Client: How does a small protein cover a surface that mixes greasy aromatic rings with amides and acids that prefer water? My target is HolC, the chi subunit of DNA polymerase III, from Betaproteobacteria.

The target sequence: MTRVEFFFNVPDKLAKVAELCDRAVAKRRQLTIFTQDDVMSANVQALLWQHSATSFLPSAYPGSPEQDDVAIIVDKEGTQLLQDDILINLKAEHPPFFSRFKYLVELVGADDADKALARARYKFYRDRGYQIKSTDESAS

The starting minibinder, 82 residues long: SKEEAYEAFKGLSKEQLEKELAQAKKPLKNQQAALKKYAEESKKTESKKEIAKIGRLSKLVKRHMKTTKEEIDVLKELLKQQ

Structure prediction before any mutation:
Amino acid sequence: MTRVEFFFNVPDKLAKVAELCDRAVAKRRQLTIFTQDDVMSANVQALLWQHSATSFLPSAYPGSPEQDDVAIIVDKEGTQLLQDDILINLKAEHPPFFSRFKYLVELVGADDADKALARARYKFYRDRGYQIKSTDESAS
Amino acid sequence: SKEEAYEAFKGLSKEQLEKELAQAKKPLKNQQAALKKYAEESKKTESKKEIAKIGRLSKLVKRHMKTTKEEIDVLKELLKQQ
Repeated sequence: MTRVEFFFNVPDKLAKVAELCDRAVAKRRQLTIFTQDDVMSANVQALLWQHSATSFLPSAYPGSPEQDDVAIIVDKEGTQLLQDDILINLKAEHPPFFSRFKYLVELVGADDADKALARARYKFYRDRGYQIKSTDESAS
Repeated sequence: SKEEAYEAFKGLSKEQLEKELAQAKKPLKNQQAALKKYAEESKKTESKKEIAKIGRLSKLVKRHMKTTKEEIDVLKELLKQQ
């Protein structure tokens, strides 16, 4: 059953994505970053290149020649899933395919509009019997 | 593309453009380091499959470097117009 974790009060969602990717890749895990649009996808890839001066986190889009060579897939469509390990959701709605992954990460910023959308996603998982771990990033 | 970079950065203040230029140089340094590492790894392996994988990753890095260099060029041009 998919493990669900919400990170609350995240001051910079993309910086948190890069941190999670770095930790997961160090443990030989795979990640799919589910993005809203092409602009967000480009920003995620750019930040992964900036994350560490001594390391790099190569990523690819579905359908690219490198899709099987990288640990990190940046996917805005979700129509053909390449992985089944870690899913990071950056969309406003729950990913309909989330249960195909071992671990789902939800990120919630500090603004009220984002919190309201996140409450709907939280309720969706809770109502379906998923155990939800909550982590407050304001204490980190 | 340079056109996409221009649209993304036009209208920024001089201070904002200077910040963006400084930020764009960071990924370029990391991308150059990645290419050097891949070249070294390619020398150490005799696996044909692994050499092909390294080649595909190097091509990926080169595509990102082209985009990064285009952004840097546009940012420098916009700063000259200030």

Consultant: In general, it must bury the rings while leaving polar groups a partner or access to water. Every effect here comes from comparing modelled interfaces, so structures and outcomes alike are computed, not measured.

Client: The first step is E70D, in the binder's helix 3.

Consultant: Predicted binding is about the same, so the start remains the working design. The start has no reliable placement on HolC, and the shorter acid finds no consistent partner.

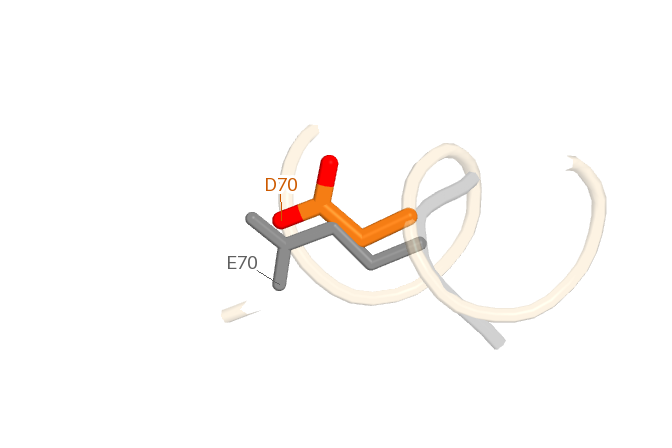
Close-up of E70D, old side chain gray and new one orange, with no target residue (otherwise blue) near enough to draw. The close-ups each come from a single predicted structure, whose polar contacts are dashed; the text follows the consensus of the predictions, so the two can differ.

Client: What about L57N, also in helix 3?

Consultant: It is predicted to bind worse and is dropped. A hydrophobic side chain becomes a polar amide, but neither version docks convincingly, so contacts cannot explain the loss.

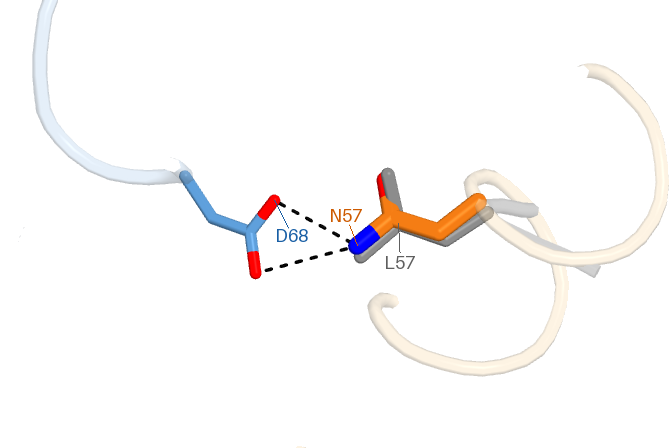
L57N near target D68, with the old binder laid onto the new pose.

Client: And A34I, in helix 2?

Consultant: The calculation disfavors it, so alanine stays. Isoleucine adds branched bulk, though without a dependable pose for either design, crowding is only a guess.

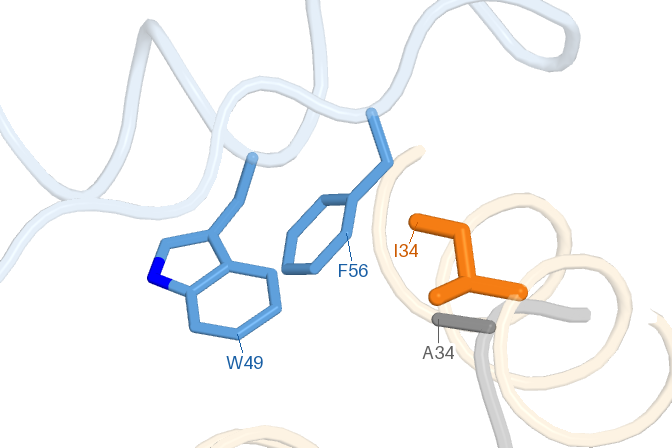
A34I with target W49 and F56.

Client: Next is Q23D/K37H, both in helix 2.

Consultant: The pair is predicted to bind better and becomes the working design. A pose emerges in which binder H37 rests against target F56, while binder D23 has no stable contact. Ring against ring is a plausible benefit, but neither substitution is tested alone.

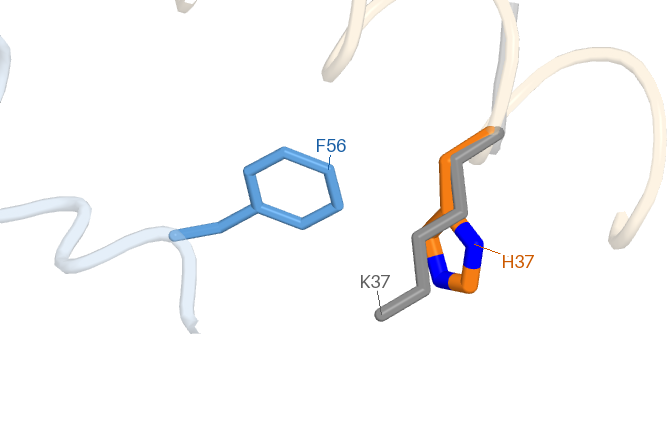
K37H with target F56.

Client: What follows from K29S/H64Q/E71Y, spanning helices 2 and 3?

Consultant: They are predicted to boost binding greatly, and all three carry forward. Binder H64 lies against target Q45 and W49, whereas its replacement hydrogen-bonds to target W49 and the S59 backbone. A flexible amide that both donates and accepts may suit these partners better.

Elsewhere on the binder, Y71 newly grazes target A42, N30 gains packing against target W49, and position 29 stays uninvolved. The credit belongs to the set.

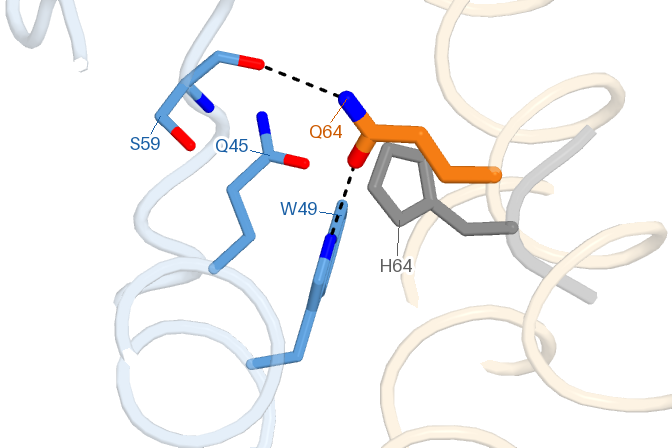
H64Q with target Q45, W49 and S59.

Client: How does A24S fare, in helix 2?

Consultant: It leaves predicted binding essentially unchanged and is not kept. Neither residue holds a contact with HolC, so the added hydroxyl seems to have nothing to offer the interface.

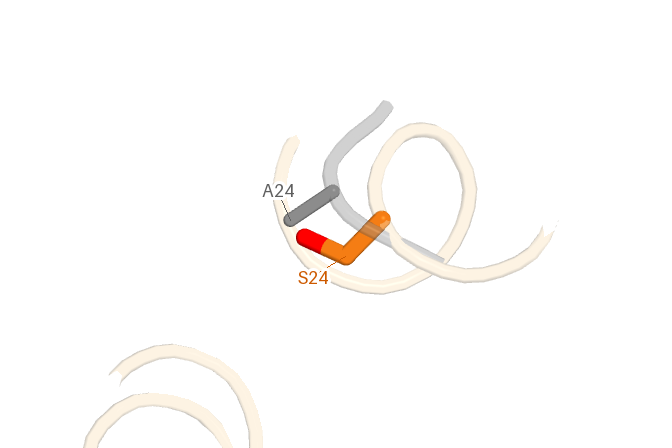
A24S, with no target residue near enough to draw.

Client: Then R56Y/Q64Y, in helix 3?

Consultant: This step is predicted to weaken binding sharply and is discarded. In the working design, binder R56 forms a salt bridge with target D69, and binder Q64 bonds to target W49 and S59. Tyrosine offers neither the charge nor the compact amide, and either loss could explain why the pose becomes uncertain.

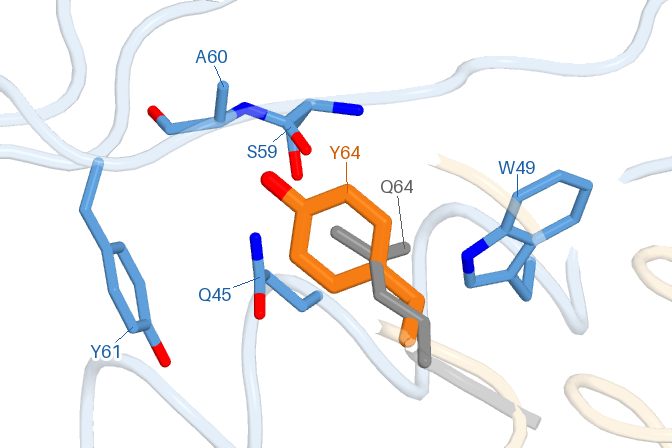
Q64Y laid onto the earlier design's pose, with target Q45, W49, S59, A60 and Y61.

Client: What does A34I do in the present working design?

Consultant: It is predicted to bind far worse, so alanine stays again. Binder A34, on helix 2, nestles against target W49 and F56, while the variant has no reliable placement. Probably a methyl group lets the helix approach both rings and isoleucine holds it away. An aromatic patch does not always have room for more hydrophobic bulk.

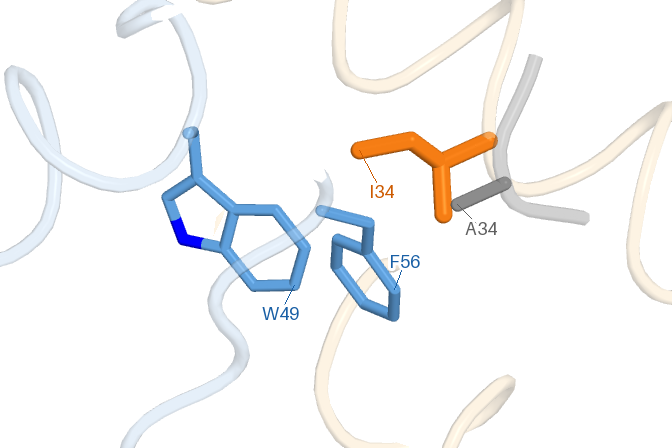
A34I beside target W49 and F56.

Client: Consider K26L/L60K, in helices 2 and 3 respectively.

Consultant: The calculation strongly disfavors the pair, and it is set aside. Binder K26 leans on target Q50 and binder L60 on target E66, but after the swap no trustworthy pose remains. Lysine near an acid sounds attractive, yet partly burying a charge can cost more than pairing returns. Either substitution could be responsible.

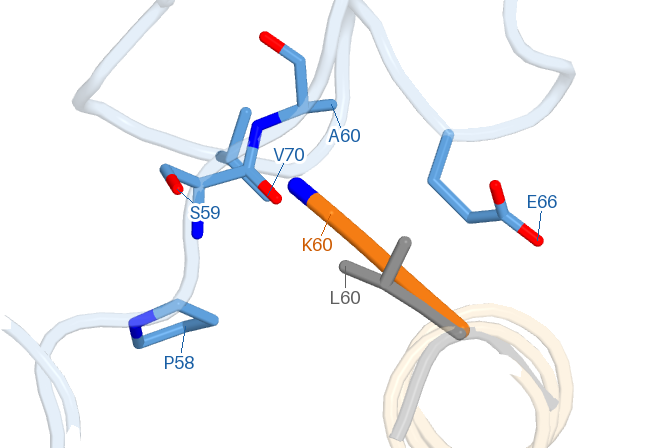
L60K laid onto the earlier design's pose, with target P58, S59, A60, E66 and V70.

Client: And K26R/N30Y/L60N, in the same two helices?

Consultant: Predicted binding holds about level, so the working design stands. Binder R26 keeps the contact with target Q50. Binder N30 bonds to the target W49 backbone and touches W49 and A53, whereas tyrosine lies against target W49 and Q50. Binder N60 still meets target E66 and adds a hydrogen bond to the target S59 backbone.

Meanwhile binder Q64 loses its own bond to that backbone, and binder A33 leaves target F56. Binder A8 gains target V39, and binder R56 gains target P65 and E66. The gains and losses appear to cancel.

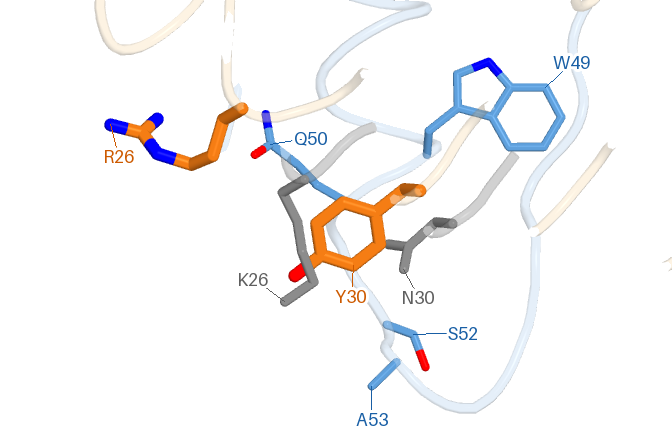
N30Y and K26R with target W49, Q50, S52 and A53.

Client: What happens with Y38Q/K53Y/L57Q?

Consultant: They are predicted to diminish binding greatly and are not adopted. Binder Y38, on helix 2, only brushes target P58, while K53 and L57, on helix 3, both sit against target D69. The variant has no settled pose. Removing a positive charge beside that acid, or losing leucine's fit, may contribute.

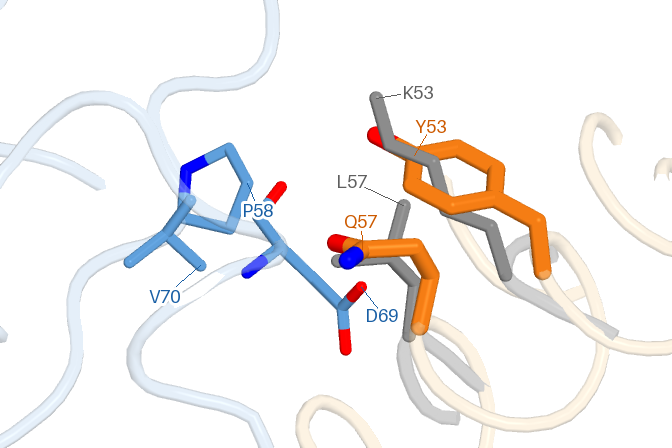
L57Q and K53Y laid onto the earlier design's pose, with target P58, D69 and V70.

Client: How about P27I/R56E/R63A?

Consultant: That variant is predicted to bind much worse and is dropped. Binder P27, on helix 2, contacts target A46 and Q50. On helix 3, R56 and R63 form salt bridges with target D69 and E66 respectively. Reversing one charge and deleting the other plausibly explains the loss of a clear pose, though the isoleucine may matter too.

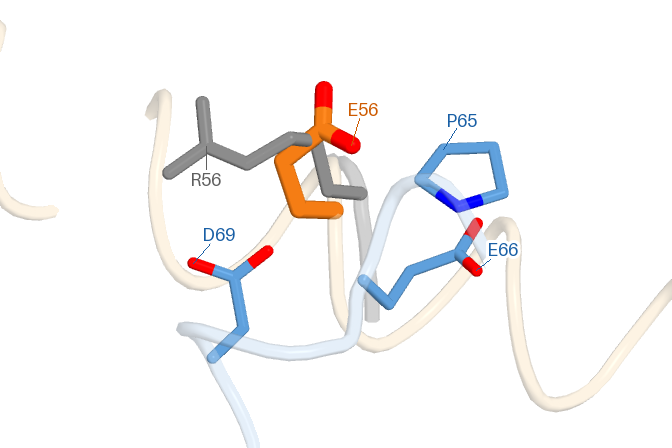
R56E laid onto the earlier design's pose, with target P65, E66 and D69.

Client: Next, Q31V/Y38L, both in helix 2.

Consultant: These are heavily disfavored by the calculation, and neither is kept. Binder Q31 lies along target W49, and binder Y38 skims target P58. The variant cannot be placed with confidence. Short, branched valine may fail to follow the tryptophan surface as glutamine does, but its effect is not isolated.

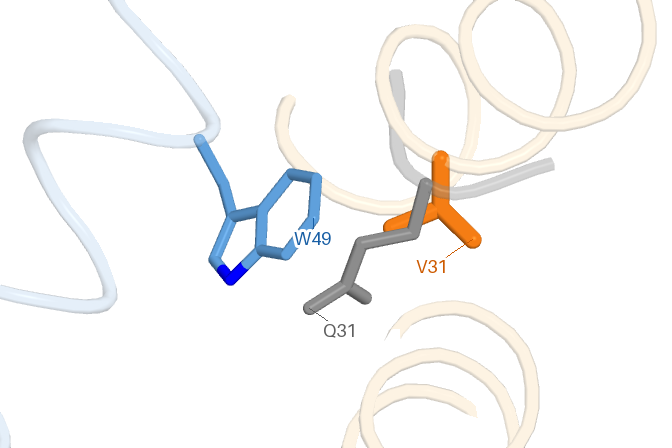
Q31V with target W49.

Client: What of L57F/V61A, in helix 3?

Consultant: The pair is predicted to weaken binding severely, so the working design is unchanged. Binder L57 meets target D69 and binder V61 meets target W49, while the variant lacks a dependable pose. Both positions stay nonpolar, which suggests a problem of shape: too much bulk at one, too little at the other, or both.

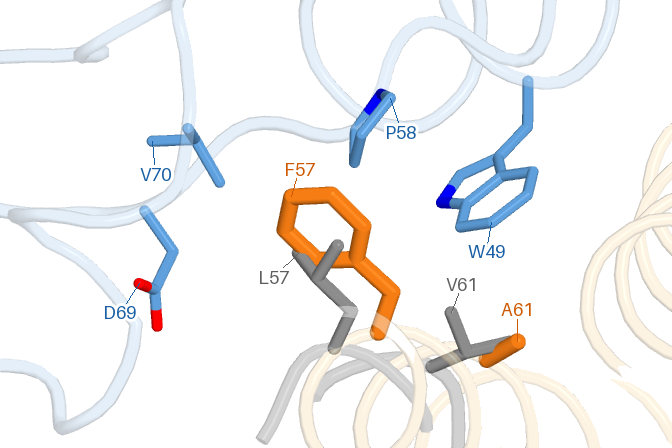
L57F and V61A with target W49, P58, D69 and V70.

Client: And P27G, in helix 2?

Consultant: It is predicted to strengthen binding greatly and joins the working design. Proline presses on target A46 and Q50, whereas glycine only grazes target W49 and Q50. Binder Q64 gains packing against target Q45, while binder K26 and N30 lose theirs against target Q50 and W49 respectively.

These contacts alone do not explain the gain. Removing proline's rigid ring may let the helix settle more comfortably. A need for little bulk here would also fit the earlier variant containing P27I.

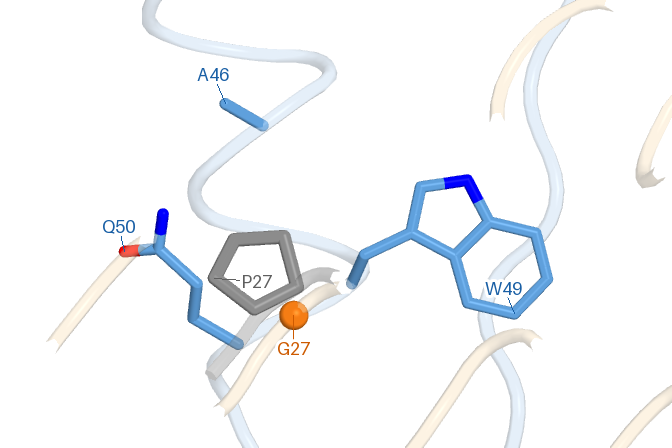
P27G with target A46, W49 and Q50.

Client: What does L57N do on this background?

Consultant: It is predicted to bind far worse, so leucine stays. Binder L57, on helix 3, rests against target D69, and with asparagine the placement becomes unreliable. Leucine's size and nonpolar shape probably matter even beside an acid, since every variant with asparagine, glutamine or phenylalanine here is disfavored.

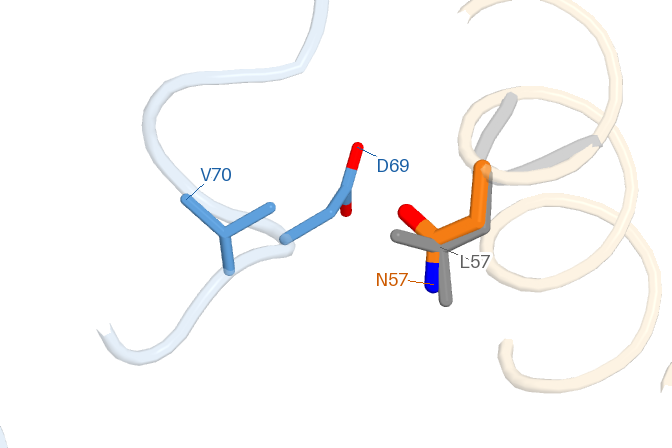
L57N laid onto the earlier design's pose, with target D69 and V70.

Client: Which design comes out best overall?

Consultant: The one carrying Q23D/P27G/K29S/K37H/H64Q/E71Y. It is predicted to bind far better than the start, with a confidently modelled interface.

Its sequence: SKEEAYEAFKGLSKEQLEKELADAKKGLSNQQAALKHYAEESKKTESKKEIAKIGRLSKLVKRQMKTTKEYIDVLKELLKQQ

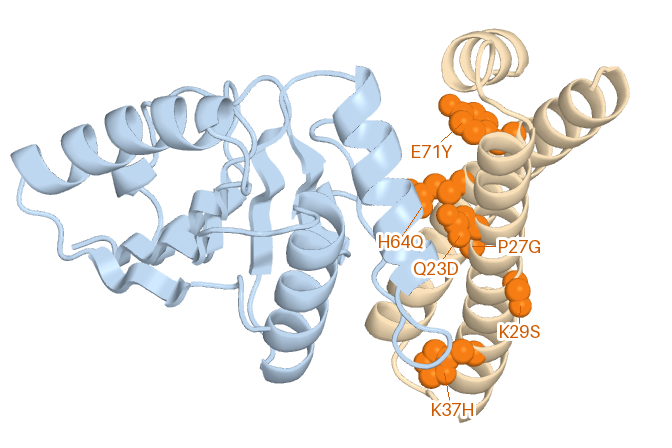
The whole final complex, target pale blue and binder pale orange, with side chains that differ from the start as orange spheres.

Client: So what does this target want from a binder?

Consultant: The predictions favor two helices fitted closely around target W49 and F56. Binder Q31, A34 and V61 cover the tryptophan, while binder A33, A34 and the H37 ring cover the phenylalanine. Small residues are favored at two binder positions: alanine at 34 and glycine at 27.

Polar groups secure the edges. Binder Q64 hydrogen-bonds to target Q45, W49 and the S59 backbone, and binder N30 to the backbone of target W49 and S52. Binder D23 shares a backbone hydrogen bond with target Q50. The target's acids, D69 and E66, pair with binder R56 and R63, supported by packing from binder K53, L57 and L60.

The clearest things to avoid in the binder are proline at 27, branched bulk at 34 and asparagine at 57, each shown by a single substitution. The predictions also argue against removing the arginines or putting a ring at 64, though that evidence comes only from combined substitutions.